Designing an antibody against a cyclophilin TM1367-like protein

A tryptophan on a beta strand stands out in this site on a cyclophilin TM1367-like domain-containing protein from Halobacteria. The binder is an antibody Fv with heavy and light chains. All structures and effects described here come from computed predictions of the interface, not from measurement.

Target sequence: MSEADFVVTVDGTDIEATWVDESPETRSAIAEALPVEGEATRWGDELYFRIPVDTPAEANARAEVEPGTVAYWPQGNALCLFWGPTPASTGSEPRAASPVNVVARLDDIAPLSGLPDGGGATVRIVDC

Starting design: VH: QVQLQESGPGLVKPSETLSLTCTVSGFIDNDYLYHWVRQAPGKGLEWLGVINASGNKQYNTPFTSRLTISVDTSKNQFSLKLSSVTAADTAVYYCARGKIFDFDHWGQGTLVTVSS VL: EIVLTQSPDFQSVTPKEKVTITCRASQSVNEFLHWYQQKPDQSPKLLIKHATELQSGIPSRFSGSGSGTDFTLTINSLEAEDAATYYCQQAFFPPSTFGQGTKLEIK

Here is the predicted structure of the unmutated complex.
């Protein structure tokens, strides 16, 4: 049995997530702040909401990310979930408006791909 | 230097579709986002939605069921369709450009009246 | 959605006086607040972005300050051409929203 590091709940639907090592300082700060919850804003195939974390962009910060990326956006103090293109994308790639600190990967993006167009969502993140 | 110009019918009947086009001088720039904003008579400004040169878009939540924004880069145009209109949709409609929401260039605006 | 409340709604002002317009956000927008001027029958014009960045071609009598929830637009020596309606806009979280406007008239 593979055990997730944390669970992301989007409007009551649970998605398992696994930490990655791209942004170690930000990852640690987020882990200490869990649980976090907010009313997430929709921006194309991205949801994001403010969290009580304030870390600068790390050395591996990047604007282009992969579907299923969980990242921290320093300019907005926000946690981001990406699953497809945003208005910042130049094609079909997920892309943030400015570099983000990648912290985790969602195990399954199908629940996000099924969200109604344009609407926000309640997002909650708890460690396992 | 860049200029934006709205065009389309100024009178639309209730329950029909409002349709506007914004023509952008030069080209639709990949570094910018293209927006629709409206202003009801005597009221403030309301953001409707955004599109980029690749067709990636986001609508303001109350409009998601009625609004379609599209782009045709070969014609240097982006467009707005708002279905099932009512008198509440009467407004001056602006197209605008920004890096994101910093609208540094606006069209001159076009009044659309929804009336029988 | 983030609500912006401007104060005052209207102000009748004398040329050469200092004018202050405030904008309060219902939640923090960090520095992502812009100011626009709209003259009668014209489209809005961007004056200041990110609370304090004066745009090219805008007279230096305009300035902006603030962060978080409380922001101010200042006109340090009002000129007759500054009679207009002024809007703040938050650019932090979509949907981007505007204040209700402040109309300045010349006495």
């Amino acid at each position: 049995m593979s055990e997730a590091d944390f669970v992301v709940t989007v409007d009551g639907t649970d998605i398992e997530a696994t930490w990655v090592d791209e942004s170690p300082e930000t990852r640690s700060a987020i882990a200490e702040a869990l649980p976090v919850e907010g009313e997430a804003t929709r921006w194309g195939d991205e949801l994001y909401f403010r969290i009580p974390v304030d870390t600068p962009a790390e050395a591996n910060a990047r604007a282009e990310v992969e579907p299923g990326t969980v990242a921290y956006w320093p300019q907005g103090n926000a946690l981001c979930l990406f699953w497809g293109p945003t208005p910042a994308s130049t094609g079909s790639e997920p892309r943030a408006a400015s570099p983000v600190n990648v912290v985790a990967r969602l195990d399954d993006i199908a629940p996000l791909s099924g969200l109604p167009d344009g609407g926000g969502a309640t997002v909650r993140i708890v460690d396992c | 230097q860049v200029q934006l110009q709205e065009s389309g019918p100024g009178l639309v009947k209730p329950s029909e579709t409002l349709s506007l086009t914004c023509t952008v001088s030069g080209f639709i720039d990949n570094d910018y986002l293209y927006h629709w904003v409206r202003q009801a008579p005597g009221k403030g400004l309301e953001w409707l939605g955004v599109i980029n040169a690749s067709g990636n878009k986001q609508y303001n939540t109350p409009f998601t069921s009625r609004l379609t924004i599209s782009v045709d880069t070969s014609k240097n145009q982006f467009s707005l369709k708002l279905s099932s209109v009512t008198a509440a949709d009467t407004a001056v409609y602006y197209c605008a450009r920004g890096k994101i929401f910093d609208f540094d260039h606006w069209g001159q605006g076009t009044l659309v009246t929804v009336s029988s | 959605e983030i609500v912006l409340t401007q104060s005052p709604d209207f102000q009748s002002v004398t040329p050469k006086e200092k004018v202050t317009i405030t904008c309060r956000a219902s939640q923090s927008v960090n520095e992502f607040l812009h100011w626009y001027q709209q003259k009668p029958d014209q489209s809005p014009k961007l004056l200041i972005k990110h609370a304090t960045e004066l745009q090219s071609g805008i007279p230096s009598r305009f300035s902006g300050s603030g962060s978080g929830t409380d922001f101010t637009l200042t006109i340090n020596s009002l000129e007759a051409e500054d009679a207009a309606t002024y809007y703040c806009q938050q650019a932090f979280f979509p949907p981007s929203t505007f204040g209700q406007g402040t109309k300045l008239e010349i006495k």

Numbering is sequential along each chain. Antibody residues are marked heavy or light, and unmarked residues, such as that tryptophan, Trp43, are the target's. Each round mutates the reference, the best design so far.

At the start, heavy Ile100 lies against Trp43, and light Phe93 against Tyr48 and Phe49. Is a variant with tyrosine in place of heavy Ile100 and threonine in place of light Phe93 predicted to bind more strongly? Yes, it appears to, and it becomes the reference. The tyrosine keeps Trp43 and reaches Ala97, while the threonine shifts to Thr41. Either mutation could explain the gain.

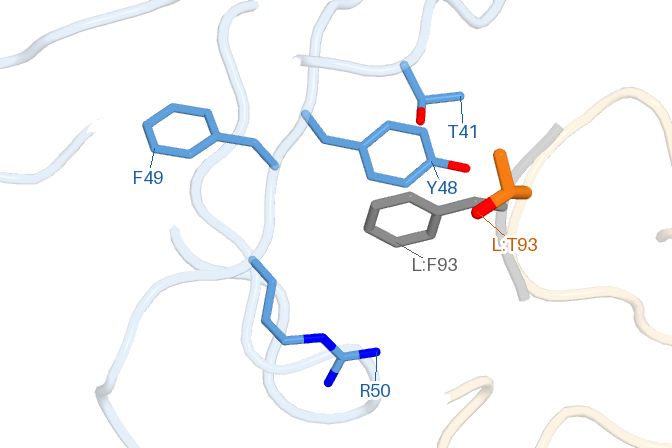
Threonine (orange) in place of light Phe93 (gray), with target residues Thr41, Tyr48 and Phe49 in blue. The close-ups each come from a single predicted structure, whose polar contacts are dashed; some don't hold up in repeat predictions, and the text doesn't count them.

Heavy Asp29 has no stable contact, heavy Tyr100 touches Trp43 and Ala97, and light Pro94 touches Trp43. Does isoleucine in place of all three leave less predicted affinity? No, the variant holds more and is carried forward. Light Ile94 adds Thr41, heavy Ile100 keeps both partners, and heavy Ile29 finds none. Better packing at light 94 may be responsible, and reaching Ala97 evidently needs no tyrosine.

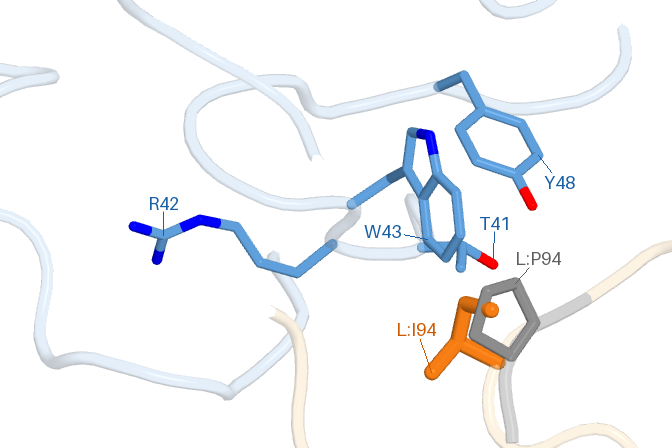
Isoleucine in place of light Pro94, beside Thr41 and Trp43.

Heavy Lys57 grazes Gly44 and Pro87, heavy Phe101 rests on Trp43, and light Ile94 meets Thr41 and Trp43. Are asparagine in place of heavy Phe101, isoleucine in place of heavy Lys57 and valine in place of light Ile94 bad news for predicted binding? Yes, they are. Each position keeps its partners, but heavy Ile100 loses Trp43. The smaller asparagine and valine may enclose the tryptophan less well.

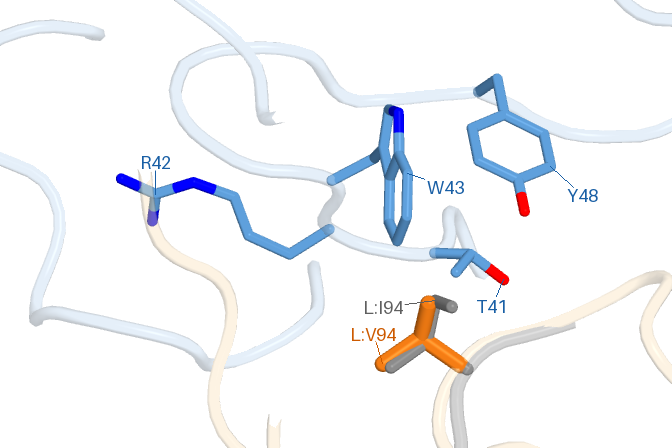
Valine in place of light Ile94, beside Thr41 and Trp43.

Light Asn30 hydrogen-bonds to Arg50, Asn77 and the Gln75 backbone. Light Phe92 lies against Arg50, Trp73 and Gly76, its backbone bonding to Tyr48. Is binding predicted to strengthen with serine and isoleucine, respectively, in their place? No, it appears far weaker. The serine makes no lasting contact, and the isoleucine reaches only Gln75 and Gly76. Both are probably too short to span this patch.

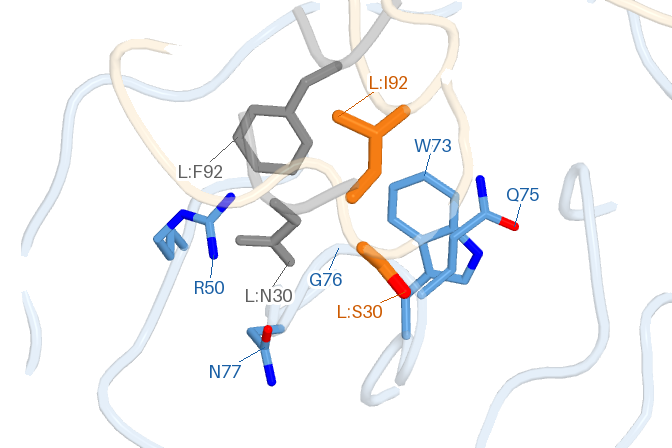
Isoleucine in place of light Phe92 and serine in place of light Asn30, near Arg50, Trp73 and Asn77.

Heavy Asn30 and heavy Ser54 touch Thr90, and the serine also bonds to its backbone. Does the design retain less predicted affinity with threonine and leucine, respectively, in their place? Yes, it retains less. The threonine keeps Thr90, but the leucine lies against Thr90 and Gly91 without a hydrogen bond. Heavy Asn56 also loses its bonds to Ser89 and Gly91, suggesting that bulk disturbs the polar grip on this loop.

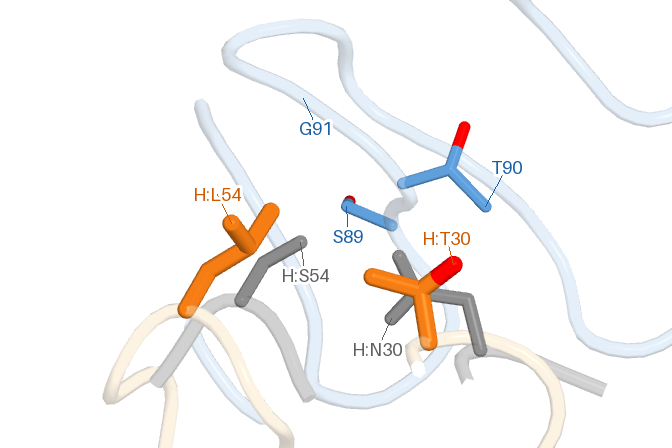
Leucine in place of heavy Ser54 and threonine in place of heavy Asn30, along Ser89, Thr90 and Gly91.

Heavy Asn56 touches Thr86 and bonds to the Ser89 and Gly91 backbones, while light Asn30 and light Phe92 hold the Arg50 patch. Are tyrosine, glycine and serine in their respective places bad news for predicted binding? Yes, very bad news. The antibody cannot be placed reliably, so its new contacts are unknown. Disrupting two hydrogen-bonding patches at once is a plausible cause.

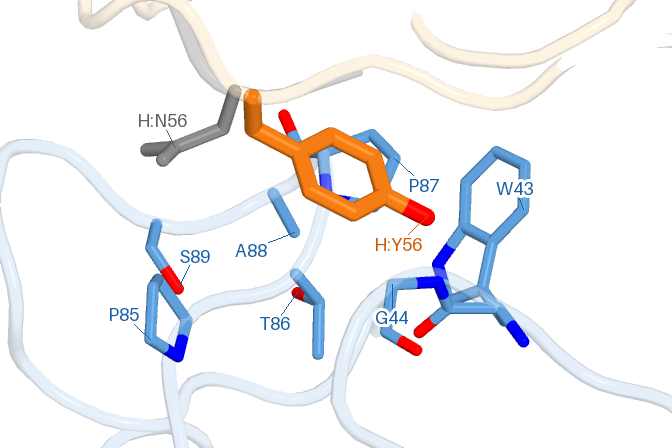
Tyrosine in place of heavy Asn56, laid onto the earlier design's pose near Thr86, Pro87 and Ser89.

Heavy Phe101 and light Ile94 both touch Trp43, and light Asn30 bonds to Arg50, Gln75 and Asn77. Is stronger binding expected with methionine, leucine and serine in their respective places? No, it appears far weaker, and no dependable arrangement emerges. The serine is a suspect, having lost its contacts earlier, but its effect is not isolated.

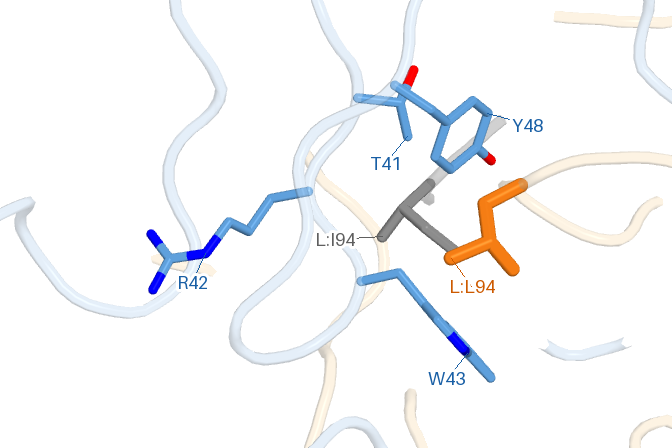
Leucine in place of light Ile94, with Thr41 and Trp43.

Heavy Phe101 rests on Trp43, light Ser28 bonds to Arg50 through side chain and backbone, and light Ile94 touches Thr41 and Trp43. Do leucine, glutamate and glutamine in their respective places leave less predicted affinity? No, the variant holds more and becomes the reference. Light Gln94 keeps both partners and adds a hydrogen bond to the Arg42 backbone. Light Glu28 lies against Arg50 and keeps the backbone bond, while heavy Leu101 stays on Trp43, joined by heavy Trp47 as heavy Leu33 and heavy Ile100 withdraw. Glutamine's ability to both pack and bond may help, though the mutations share the credit.

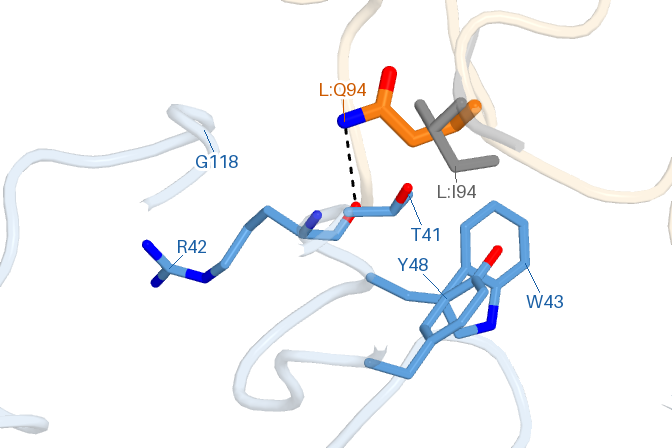
Glutamine in place of light Ile94, beside Thr41, Arg42 and Trp43.

Heavy Ser54 bonds to the Thr90 backbone. Heavy Gln58 lies against Arg42 and Trp43 and bonds to the Trp43, Gly44 and Gly118 backbones. Are glutamine in place of heavy Ser54 and valine in place of heavy Gln58 bad news? Yes, predicted binding weakens. The new glutamine keeps the Thr90 bond, but the valine only rests on Trp43 and Pro87. Losing the amide's hydrogen bonds at heavy 58 is the likely cost.

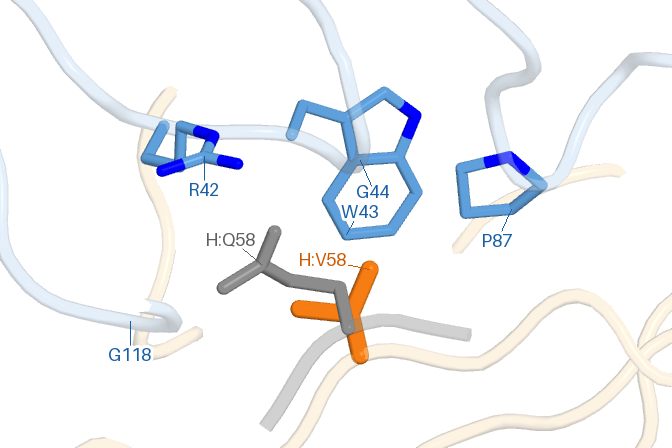
Valine in place of heavy Gln58, among Trp43, Gly44, Pro87 and Gly118.

Heavy Leu33 touches Pro87, while light Asn30 and light Phe92 engage Arg50 and its neighbours. Is binding predicted to strengthen with valine, histidine and lysine in their respective places? No, it appears far weaker. The complex is too uncertain for contacts to be read, though a positive lysine beside Arg50 could well be repelled.

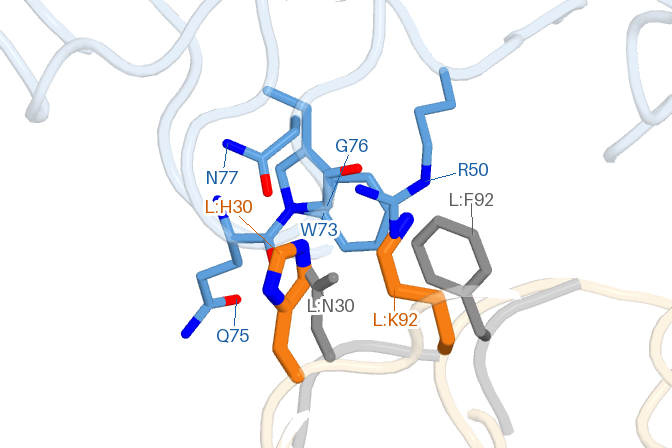
Lysine in place of light Phe92 and histidine in place of light Asn30, laid onto the earlier design's pose near Arg50 and Asn77.

Heavy Gln58 and light Gln94 touch Trp43 and bond to nearby backbone, and light Glu28 meets Arg50. Do tyrosine, leucine and tryptophan in their respective places leave less predicted affinity? Yes, much less, with no trustworthy placement of the antibody. Removing both amides while adding large rings probably spoils the fit.

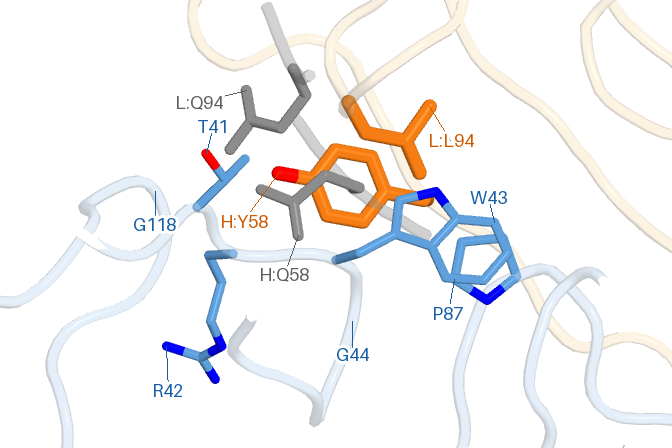
Tyrosine in place of heavy Gln58 and leucine in place of light Gln94, around Arg42, Trp43 and Gly44.

Heavy Asn30 touches Thr90, and light Phe32 lies against Trp73 and Gln75. Are aspartate and histidine, respectively, in their place bad news for predicted binding? Yes, the drop is large. The aspartate only brushes Thr90. The histidine bonds to the Gln75 backbone but leaves Trp73, and light Gln94 loses its Arg42 bond. The new polar contact seems a poor exchange for the lost packing.

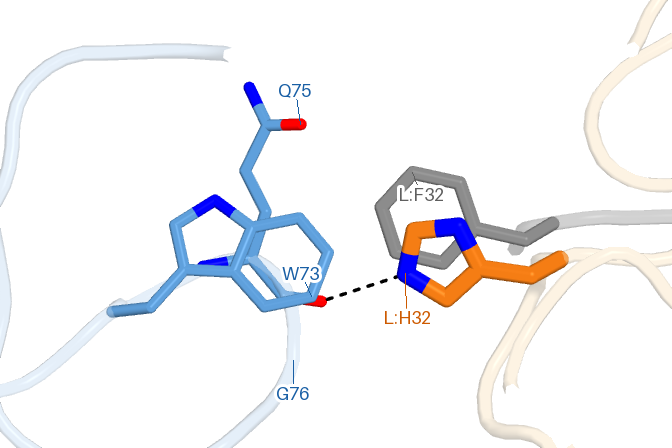
Histidine in place of light Phe32, beside Trp73 and Gln75.

Light Phe92 covers Arg50, Trp73 and Gly76, light Thr93 skims Thr41 and Tyr48, and light Gln94 engages Thr41, Arg42 and Trp43. Is stronger binding predicted with methionine, phenylalanine and proline in their respective places? No, it appears comparable, and the reference stays. The methionine keeps Gly76 and the backbone bond to Tyr48, and the proline gives up the Arg42 bond. The new phenylalanine settles against Thr41 and Tyr48, perhaps offsetting the losses.

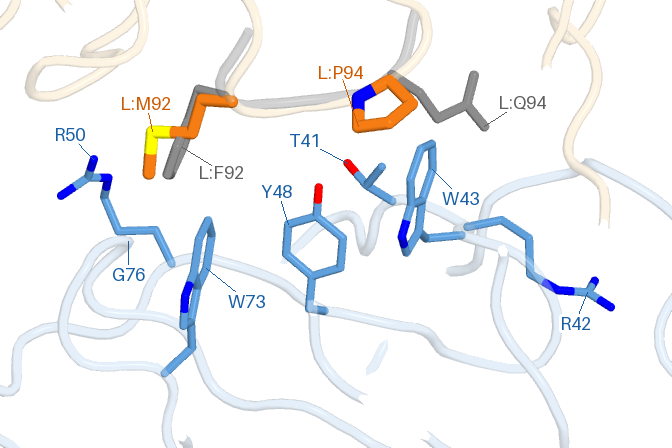
Proline in place of light Gln94 and methionine in place of light Phe92, with Trp43, Tyr48 and Arg50.

Heavy Gln58 bonds to the Trp43, Gly44 and Gly118 backbones, heavy Leu101 touches Trp43, and light Glu28 meets Arg50. Do aspartate, tryptophan and aspartate in their respective places leave less predicted affinity? Yes, much less. Heavy Trp101 still touches Trp43 and light Asp28 gains a salt bridge with Arg50, but heavy Asp58 keeps only the Gly44 bond. Being shorter and lacking an amide donor, aspartate probably cannot do glutamine's job there.

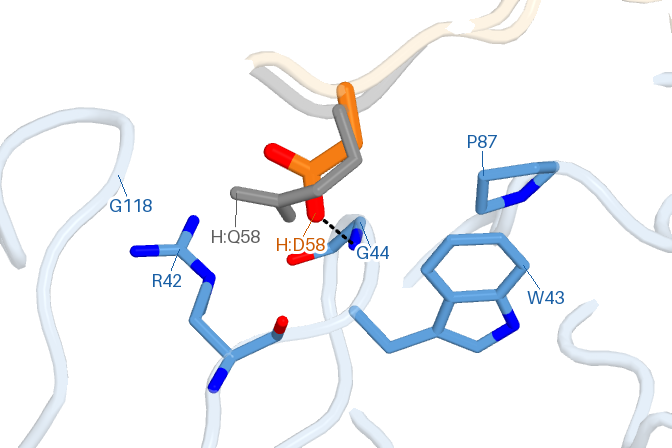
Aspartate in place of heavy Gln58, near Trp43, Gly44 and Gly118.

Heavy Ser54 bonds to Thr90, light Phe92 covers Arg50, Trp73 and Gly76, and light Gln94 engages Thr41, Arg42 and Trp43. Are histidine, glutamine and tyrosine in their respective places bad news? Yes, predicted binding falls sharply. The histidine keeps the Thr90 bond, and the glutamine bonds to Arg50 and Gln75 but leaves Trp73. The tyrosine keeps Trp43 and bonds through its backbone to Tyr48, but loses Thr41 and Arg42. New hydrogen bonds apparently fail to repay these losses.

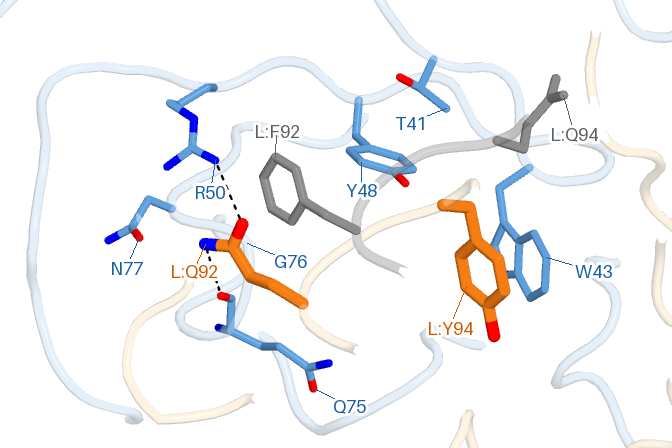
Glutamine in place of light Phe92 and tyrosine in place of light Gln94, with Trp43, Arg50 and Gln75.

Which design is best overall? It is the one from the eighth round, with a confidently modelled interface and far stronger predicted binding than the start. It carries the mutations to heavy Ile29, heavy Leu101, light Glu28, light Thr93 and light Gln94.

Final design: VH: QVQLQESGPGLVKPSETLSLTCTVSGFIINDYLYHWVRQAPGKGLEWLGVINASGNKQYNTPFTSRLTISVDTSKNQFSLKLSSVTAADTAVYYCARGKILDFDHWGQGTLVTVSS VL: EIVLTQSPDFQSVTPKEKVTITCRASQEVNEFLHWYQQKPDQSPKLLIKHATELQSGIPSRFSGSGSGTDFTLTINSLEAEDAATYYCQQAFTQPSTFGQGTKLEIK

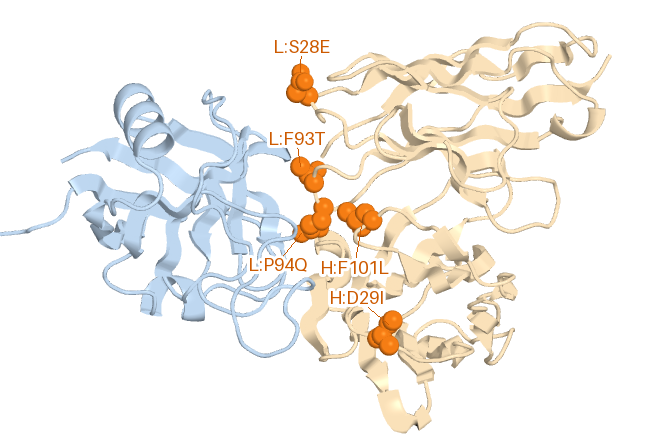
The final complex, with the target pale blue, the antibody pale orange and side chains that differ from the start as orange spheres.

What does this target want from a binder? Mutations always come in groups here, so preferences at single positions are inferences. Around Trp43, the predictions favor hydrophobic contacts such as heavy Trp47, heavy Val50 and heavy Leu101, with glutamines at heavy 58 and light 94 bonding to target backbone. Along the loop from Pro87 to Gly91, they favor small polar side chains: heavy Asn52, heavy Ser54 and heavy Asn56. Around Arg50 and Trp73, they favor asparagine at light 30 and phenylalanines at light 32 and light 92, although methionine, phenylalanine and proline together at light 92 to 94 do about as well. They argue against bulk at heavy 54, polar or charged side chains at light 92, and giving up the amide at heavy 58 or light 30.